The target is the PpiC domain of SurA, a periplasmic chaperone, from Cupriavidus metallidurans. The site is a short helical stretch, together with its flanking loops and the nearby start of the chain.

Target sequence: PTEFNVAQILVRVPEDASDAQKAQLKTKAEGLLKQVQGGADFAELAKANSEAPEASQGGSLGFREIGRLPAVFANAVVDLQPGAVVPEVLESANGFHVVKLVS

The starting binder is a nanobody, numbered sequentially along its chain: QVQLQESGGGLVQAGGSLRLSCAASGITSDIALMAWYRQTPGKQRERIAIIFSDGDTFYVDSVKGRFTISRDDAKNTMYLQMNSLIPEDTAVYYCNLGIIDGDKFERFWGRGTQVTVSS

Folding the sequences together gives this model.
């Protein structure tokens, strides 16, 4: 039995962002997703690009039981295989996320 | 031992409604998630609705606005209200629980209940 090690890259969207600004930031996040899907090292992309506090740790949220993950991440990863990246950019109040189930 | 019992399936005309129930027994630990899956012959089982212990819900696009998942923690029971049914909703519906037991996260499945939507 395994806890989930989920990692993220956050592209922040300010609360007052225009629709155009939000679309540009979503495109940035989608570009990062494509790089990961193409084989780029997720942890290095997180260190370089993520605006979340865990960026310096490669984006890892640490090992967490499913119930301690943010629900949007839990929903996206619960049926994934370890090592898979969520195949779409996720949205939260903070912005757009590229998310990987590390293990 | 955890056991799940689905009920409420059957035959219904297009446009109609059904309410599925999943009663769980043998629960000794926290239920972190409850979900409904469905499967048509020849296809992989698809998760269509999920509810987490904090009450957050998620649905696949094909059922959003028509289906509502809910849970009654006092009865260890979850429900799927299925409205505006269409023939494409015809499938075997399975309930699923994710339970945290100490340092393990385990998934348990019901036996499934057939839903048939006639045109």
């Amino acid at each position: 039995p395994t806890e989930f090690n989920v990692a993220q890259i956050l592209v922040r969207v300010p609360e007052d962002a225009s629709d155009a600004q939000k679309a540009q930031l979503k495109t940035k996040a989608e570009g990062l997703l494509k790089q990961v899907q193409g084989g780029a090292d997720f942890a290095e992309l997180a260190k370089a690009n993520s605006e979340a506090p865990e960026a310096s740790q490669g984006g890892s949220l640490g090992f967490r039981e499913i119930g301690r993950l943010p629900a949007v991440f839990a929903n996206a990863v619960v049926d994934l295989q370890p090592g898979a990246v969520v195949p779409e950019v996720l949205e939260s109040a903070n912005g757009f996320h590229v998310v990987k189930l590390v293990s | 031992q955890v056991q799940l019992q689905e009920s409420g399936g059957g035959l219904v005309q297009a446009g109609g409604s059904l309410r599925l129930s999943c009663a769980a027994s043998g629960i000794t630990s926290d239920i972190a998630l409850m979900a409904w899956y469905r499967q048509t012959p020849g296809k992989q089982r698809e998760r269509i609705a999920i509810i987490f212990s904090d009450g957050d819900t998620f649905y696949v696009d094909s059922v959003k606005g028509r289906f509502t998942i809910s849970r009654d923690d006092a009865k260890n029971t979850m429900y799927l209200q299925m409205n505006s049914l269409i023939p494409e909703d015809t499938a075997v519906y399975y309930c699923n629980l994710g339970i945290i037991d100490g340092d393990k996260f385990e998934r348990f499945w019901g036996r499934g209940t057939q839903v048939t939507v006639s045109s």

All structures and outcomes here are computed, and no experiment confirms them.

At the start, the nanobody's CDR2 lies against the target's helical Ala71, Val72, Ala74 and Asn75. CDR3 reaches target Phe4, Glu65, Ile66 and Val78, while the binder's framework Tyr37 and Arg47 and its CDR3 Arg107 converge on target Asp79. This design is the current lead until another improves on it.

The first design changes CDR3 lysine 104 to arginine and arginine 107 to valine. Lys104 has no stable target contact, while Arg107 forms a salt bridge with target Asp79. The pair is expected to reduce affinity. The nanobody docks differently, with Val107 against target Lys28 and Arg104 still unengaged. Valine cannot pair with a carboxylate, so the lost bridge may have helped orient the binder.

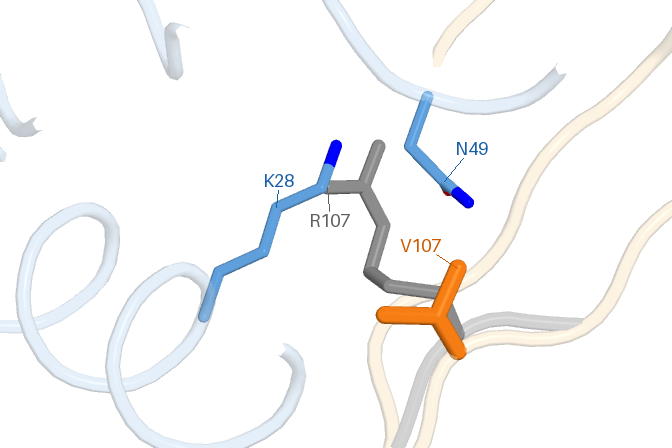
Arginine 107 to valine near target Lys28 and Asn49, with the old binder laid onto the new pose, the old side chain gray, the new one orange and target residues blue. Dashes in these pictures mark polar contacts in a single prediction; some don't hold up in repeat predictions, and the text doesn't count them.

Next come glycine 102 to asparagine and phenylalanine 105 to tyrosine, both in CDR3. Gly102 makes no lasting contact, and Phe105 rests on target Phe4, Ile66 and Val78. Predicted binding is essentially unchanged. Tyr105 keeps Phe4 and Ile66 and trades Val78 for Thr2, which also gains a hydrogen bond with the backbone of binder Asp103. Asn102 stays free. The retained ring probably preserves most of the hydrophobic packing.

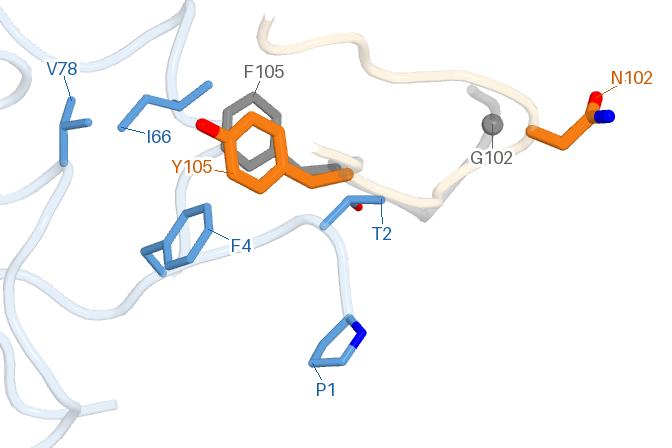
Phenylalanine 105 to tyrosine and glycine 102 to asparagine, with target Thr2, Phe4, Ile66 and Val78.

Isoleucine 50 to phenylalanine, in CDR2, is paired with phenylalanine 105 to methionine. Ile50 only grazes target Asn75 and Val78, while Phe105 covers the hydrophobic patch around Ile66. By the model, this design is far less likely to bind, and it has no reliable placement. A ring at 50 may crowd the helix, or flexible methionine may fill the patch poorly.

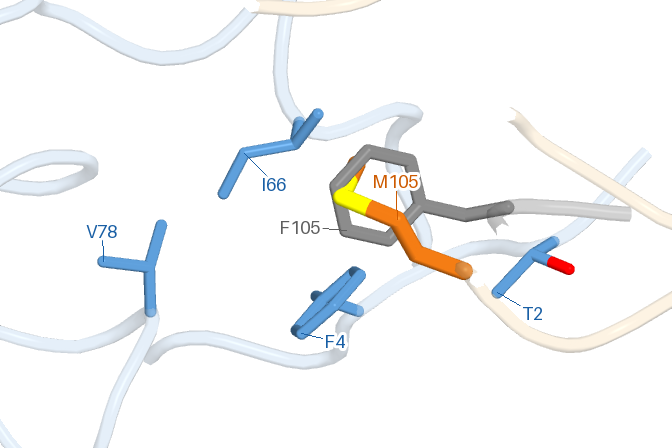
Phenylalanine 105 to methionine, with target Thr2, Phe4, Ile66 and Val78.

Within CDR2, the following design takes phenylalanine 52 to isoleucine and phenylalanine 58 to arginine. Phe52 touches target Ala74 and Asn75, and Phe58 lies across Ala71, Val72 and Asn75. A large loss of affinity is expected, and the docking becomes uncertain. Arginine would bring a charge onto a mostly nonpolar helix face, although both rings go at once and neither can be singled out.

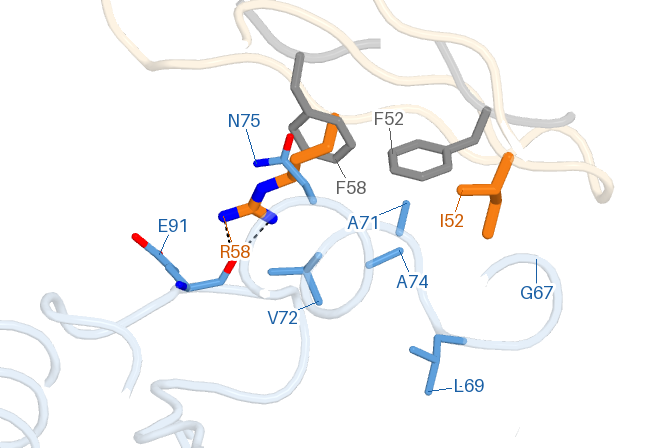
Phenylalanine 58 to arginine and phenylalanine 52 to isoleucine, with target Ala71, Val72, Ala74 and Asn75.

Another design combines phenylalanine 58 to asparagine with arginine 107 to lysine, altering the ring on the target helix and the bridge to target Asp79. The model finds binding much less likely and settles on no trustworthy complex. Lysine at least keeps the charge, so suspicion falls more on the small, polar asparagine, which offers target Ala71 and Val72 little hydrophobic surface.

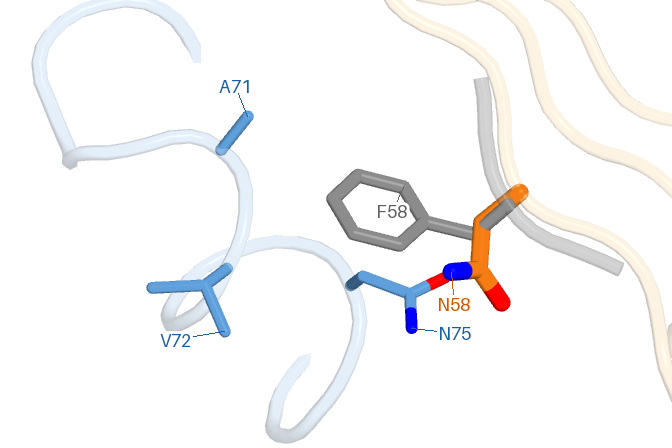
Phenylalanine 58 to asparagine, with target Ala71, Val72 and Asn75.

Phenylalanine 58 to aspartate comes with CDR3 glutamate 106 to lysine. Phe58 covers target Ala71, Val72 and Asn75, whereas Glu106 has no steady partner. These mutations are expected to reduce affinity sharply, and no dependable binding geometry emerges. Burying a carboxylate against nonpolar side chains is costly, which makes position 58 the likelier cause.

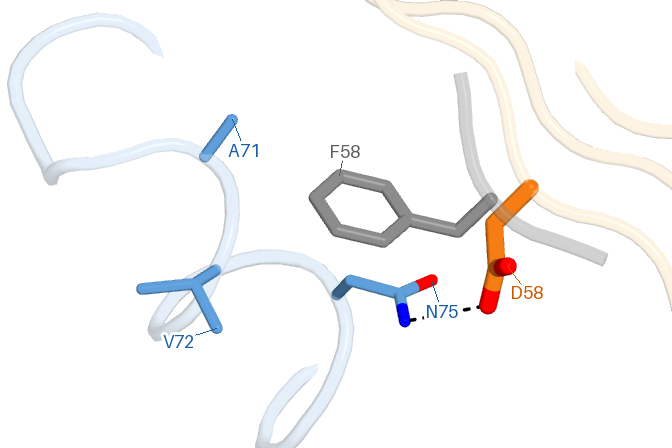
Phenylalanine 58 to aspartate, with target Ala71, Val72 and Asn75.

The next mutations are phenylalanine 52 to leucine and lysine 104 to threonine. The old ring sits on target Ala74 and Asn75, and the lysine is unengaged. This design is more likely to bind, by the model, and becomes the current lead, carrying both mutations forward. Leu52 meets target Gly67, Ala71 and Ala74, while Thr104 brushes Thr2. Binder Arg47 now presses against target Asn75 and Val78, and binder Ile50 against Asn75. A smaller residue at 52 may let the nanobody sit closer to the helix, though Thr104 could contribute.

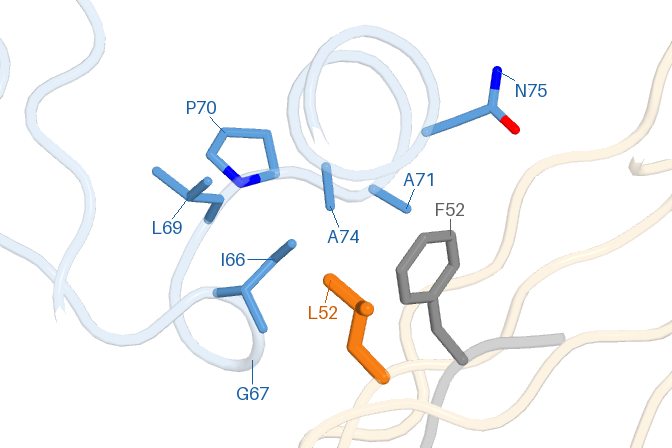
Phenylalanine 52 to leucine, with target Gly67, Ala71, Ala74 and Asn75.

On this background, a design changes isoleucine 50 to lysine and CDR3 aspartate 103 to asparagine. Ile50 rests against target Asn75, and Asp103 skims Pro1 and Thr2. Expected affinity falls steeply, and the model cannot place the nanobody with confidence. A long, charged lysine is probably hard to accommodate against the helix, while the mutation at 103 is milder and more peripheral.

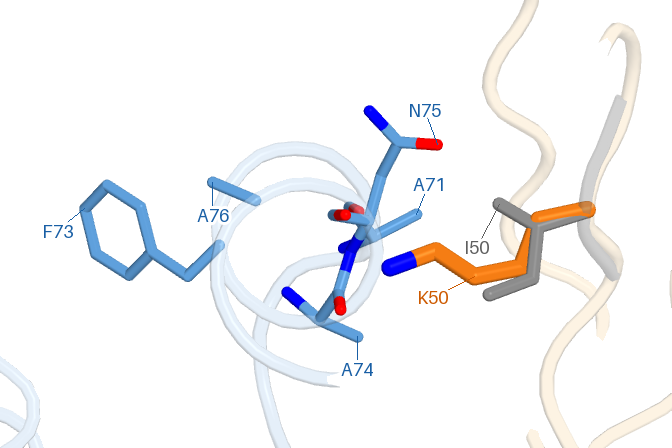
Isoleucine 50 to lysine, laid onto the earlier design's pose, with target Ala71, Ala74 and Asn75.

Phenylalanine 58 to isoleucine is tried with threonine 104 to tyrosine. Phe58 still spans target Ala71, Val72 and Asn75, and Thr104 lightly touches Thr2. By the model, binding is far less likely, with no credible docking. Isoleucine is hydrophobic, so the helix may need the breadth of a flat ring as well. The bulky Tyr104 could also be responsible.

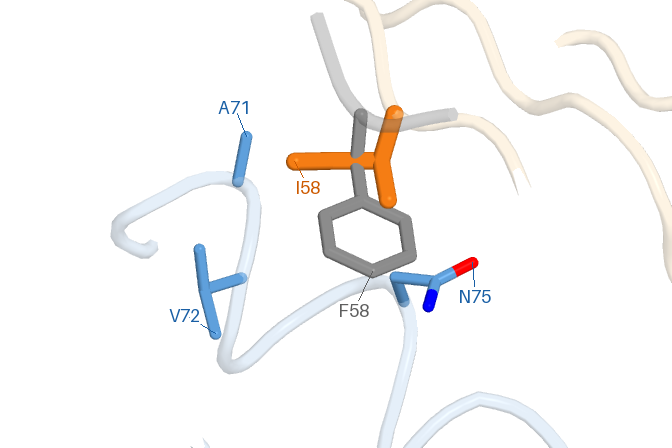
Phenylalanine 58 to isoleucine, with target Ala71, Val72 and Asn75.

Then come CDR2 aspartate 56 to glutamate and threonine 104 to glutamine. In the current lead, Asp56 touches target Ala71 and hydrogen-bonds to its backbone, while Thr104 is at the edge near Thr2. The mutations are expected to reduce affinity. Glu56 still touches Ala71 but loses the hydrogen bond, and Gln104 remains marginal. Binder Tyr37 and Phe105 add contact with target Asp79 and Thr2, respectively, but Arg47 and Ile50 lose their packing on the helix. With charge conserved, the extra methylene seems to misplace the carboxylate.

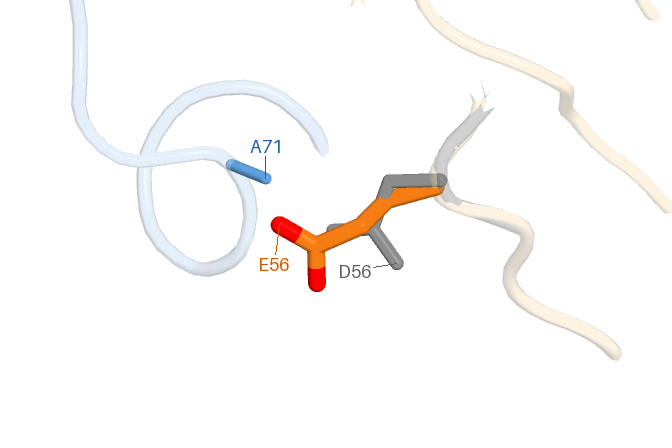
Aspartate 56 to glutamate beside target Ala71, with the old binder laid onto the new pose.

The following design changes isoleucine 50 to phenylalanine and leucine 52 to tryptophan. Ile50 contacts target Asn75, and Leu52 contacts Gly67, Ala71 and Ala74. The model rates it much less likely to bind and leaves its position unresolved. The target's glycine and alanines invite a close approach to its backbone, which two enlarged side chains plausibly prevent.

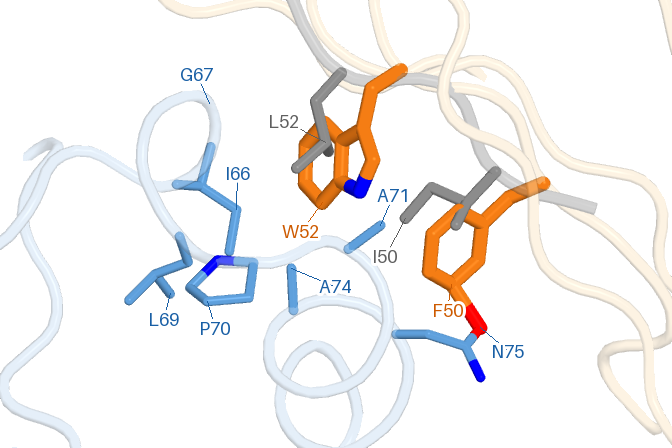
Leucine 52 to tryptophan and isoleucine 50 to phenylalanine, with target Gly67, Ala71, Ala74 and Asn75.

Alanine 32 to methionine, in CDR1, accompanies phenylalanine 105 to asparagine. Ala32 only just reaches target Ile66 and Gly67, and Phe105 now lies on Phe4 and Ile66. The expected result is a large drop in affinity. Met32 makes fuller contact with Ile66 and Gly67, but Asn105 retains only Phe4. Binder Tyr37 gains packing against target Asp79, while Arg47 and Ile50 lose theirs on the helix. The added methionine apparently cannot make up for the missing ring, and may itself push the binder outward.

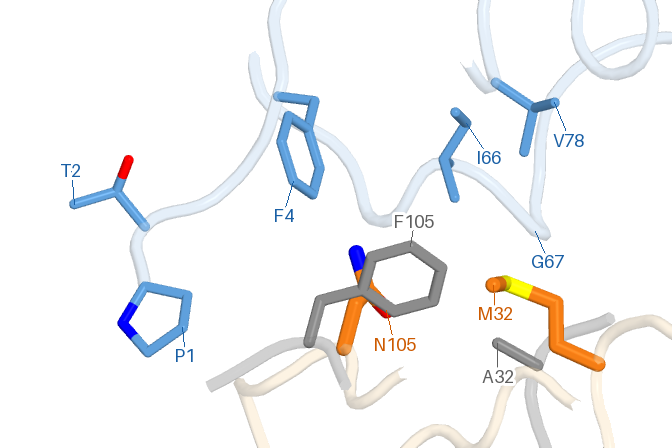
Phenylalanine 105 to asparagine and alanine 32 to methionine, with target Phe4, Ile66, Gly67 and Val78.

Next are aspartate 54 to tyrosine in CDR2 and isoleucine 100 to proline in CDR3. Asp54 grazes target Gly67, and Ile100 touches Thr2 and Glu65. The model sees about the same likelihood of binding, so the current lead stays. Tyr54 lies against Gly67 and Arg68, while Pro100 keeps Thr2 and gives up Glu65. Either these edge positions are tolerant, or a gain at one offsets a loss at the other.

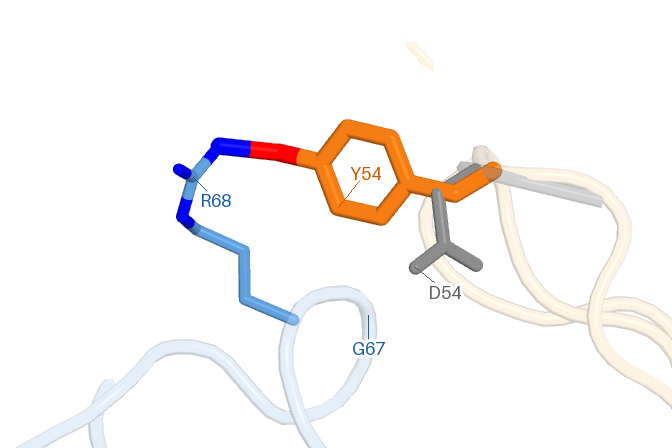
Aspartate 54 to tyrosine, with target Gly67 and Arg68.

Aspartate 56 to isoleucine and threonine 104 to isoleucine replace the hydrogen-bond partner of target Ala71 and a light contact with Thr2. This design is less likely to bind, by the model. Both isoleucines touch the same target residues as before, but Ile56 cannot make the hydrogen bond. Contacts also lapse between binder Arg47 and target Val78, Ile50 and Asn75, and Leu52 and Ala74. As with glutamate, losing the bond at 56 may loosen the fit along the helix.

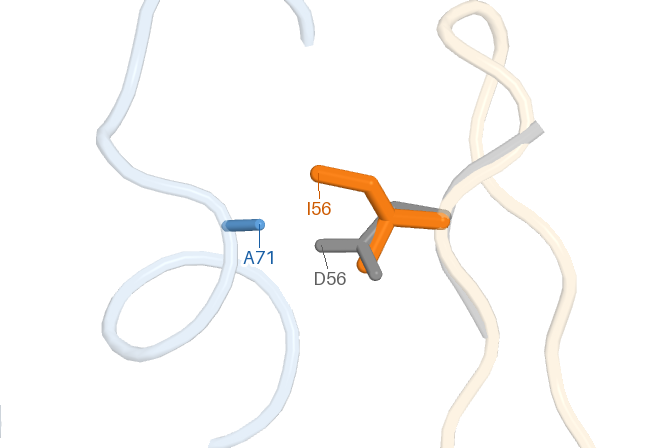
Aspartate 56 to isoleucine beside target Ala71, with the old binder laid onto the new pose.

Another design joins aspartate 56 to glutamate with phenylalanine 105 to arginine. Asp56 bonds to the backbone of target Ala71, and Phe105 covers Phe4 and Ile66. The pair is expected to reduce affinity greatly. The pose shifts, with Arg105 keeping Phe4, leaving Ile66 and hydrogen-bonding to the backbones of target Glu3 and Ser103. Glu56 again lacks its hydrogen bond, and binder Arg47, Ile50 and Leu52 lose helix contacts, though Tyr37 gains packing against target Asp79. The decline exceeds that of the earlier Glu56 design, suggesting that new polar bonds do not replace the ring at 105.

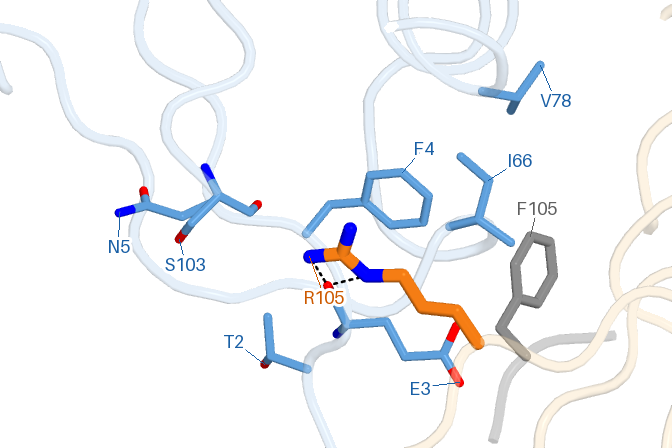
Phenylalanine 105 to arginine, with target Glu3, Phe4, Ile66 and Ser103.

Leucine 52 to isoleucine is combined with threonine 104 to glutamate. Leu52 sits on target Gly67, Ala71 and Ala74, and Thr104 brushes Thr2. Expected affinity holds about level, and neither mutation is kept. Ile52 retains Gly67 and Ala71, Glu104 skims Pro1 and Thr2, and binder Phe105 regains target Val78. Isoleucine's acceptability here suggests that Arg58 was the main problem in the earlier design containing both.

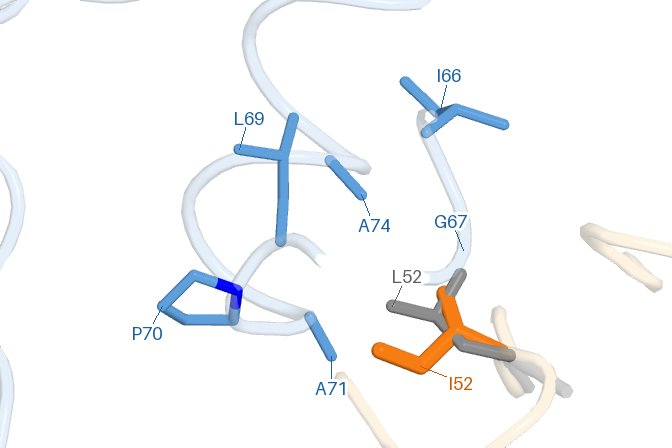
Leucine 52 to isoleucine, with target Gly67, Ala71 and Ala74.

The next design takes aspartate 56 to tyrosine and phenylalanine 105 to glutamine, replacing the residues that engage the target's Ala71 backbone and its Phe4 and Ile66 side chains. Binding becomes far less likely, by the model, which finds no convincing arrangement. Losing a short hydrogen-bonding group and a hydrophobic ring together probably weakens two separate parts of the interface.

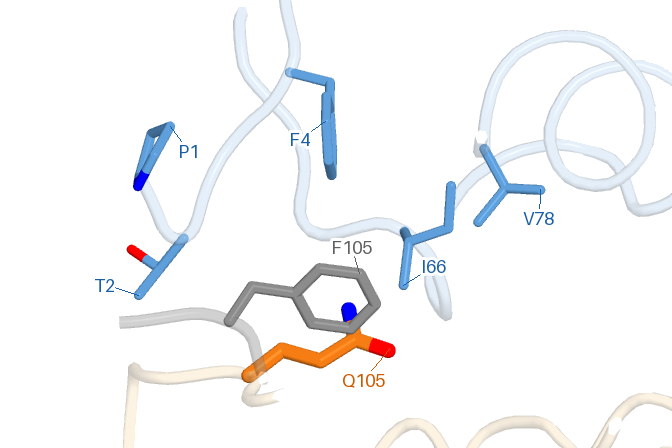
Phenylalanine 105 to glutamine, with target Thr2, Phe4, Ile66 and Val78.

Phenylalanine 105 to tyrosine is now tried with arginine 107 to phenylalanine. Phe105 rests on target Phe4 and Ile66, and Arg107 pairs with Asp79. A severe reduction in affinity is expected, and the complex cannot be modelled reliably. Tyr105 was tolerated earlier, though on a different background, so the likelier cause is an uncharged ring displacing the salt bridge.

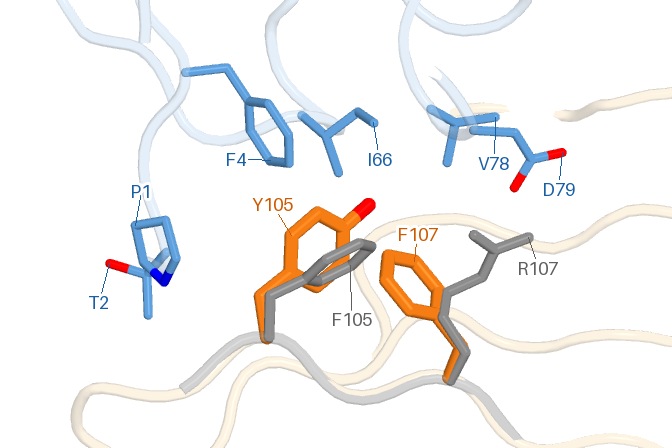
Phenylalanine 105 to tyrosine and arginine 107 to phenylalanine, laid onto the earlier design's pose, with target Phe4, Ile66, Val78 and Asp79.

Leucine 52 to threonine comes with glutamate 106 to lysine. Leu52 contacts target Gly67, Ala71 and Ala74, while Glu106 has no steady contact. These mutations are expected to enhance affinity, and both enter the current lead. Thr52 keeps Gly67 and Ala71. Beside it, binder Ser53 gains a backbone-to-backbone hydrogen bond with target Gly67, and binder Asp54 lies against target Arg68 and forms a salt bridge with it. In exchange, binder Tyr37 loses its hydrogen bond to target Asp79, Arg47 leaves Val78, and Phe105 leaves Phe4. The smaller threonine may let CDR2 draw closer. Lys106 remains unengaged, but an effect of its charge cannot be excluded.

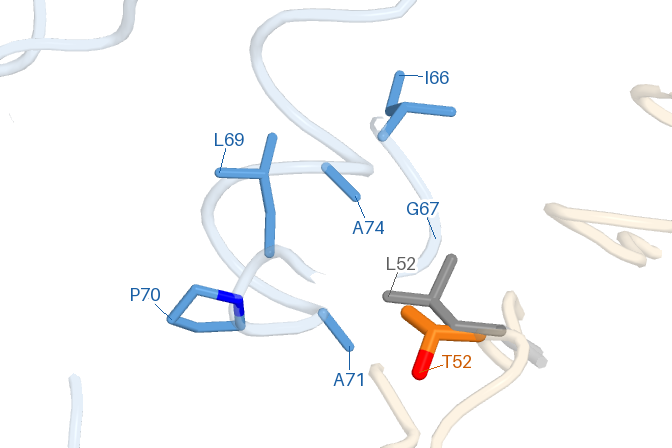
Leucine 52 to threonine, with target Ile66, Gly67, Ala71 and Ala74.

This design is the best overall. It differs from the start by phenylalanine 52 to threonine, lysine 104 to threonine and glutamate 106 to lysine. By the model, it is far more likely to bind than the starting nanobody, and its interface is predicted with confidence.

Final sequence: QVQLQESGGGLVQAGGSLRLSCAASGITSDIALMAWYRQTPGKQRERIAIITSDGDTFYVDSVKGRFTISRDDAKNTMYLQMNSLIPEDTAVYYCNLGIIDGDTFKRFWGRGTQVTVSS

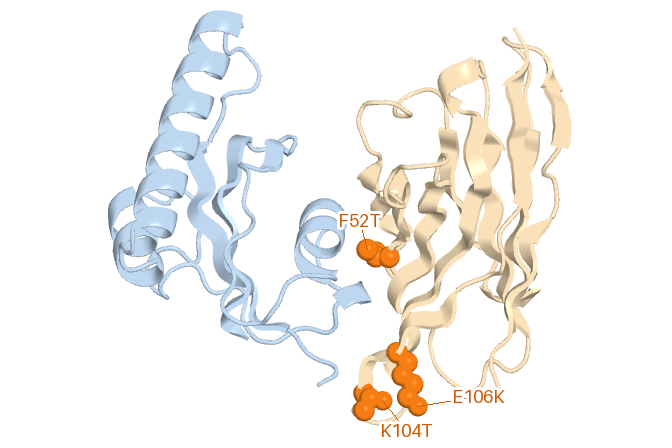
The whole final complex, with the target pale blue, the binder pale orange and the side chains that differ from the start as orange spheres.

Because the mutations come in pairs, preferences at single positions are inferences. Along the target helix, the predictions favor a close fit, with phenylalanine at binder position 58 over Ala71, Val72 and Asn75, isoleucine at 50 against Asn75, and a compact residue such as threonine at 52. That arrangement lets binder Ser53 bond to the backbone of target Gly67 and Asp54 pair with target Arg68. At binder position 56, they favor aspartate, whose short side chain bonds to the Ala71 backbone.

The target's Ile66 and Val78 are best served, in the model, by an aromatic ring at binder position 105, alongside CDR1 Leu33. Target Asp79 is matched by arginines at binder positions 47 and 107, with Arg47 also hydrogen-bonding to target Asn75. Binder positions 100, 102, 104 and 106 appear more permissive. The predictions argue against bulk or charge at 50, large rings at 52, longer or nonpolar replacements at 56, loss of the rings at 58 or 105, and removal of the positive charge at 107.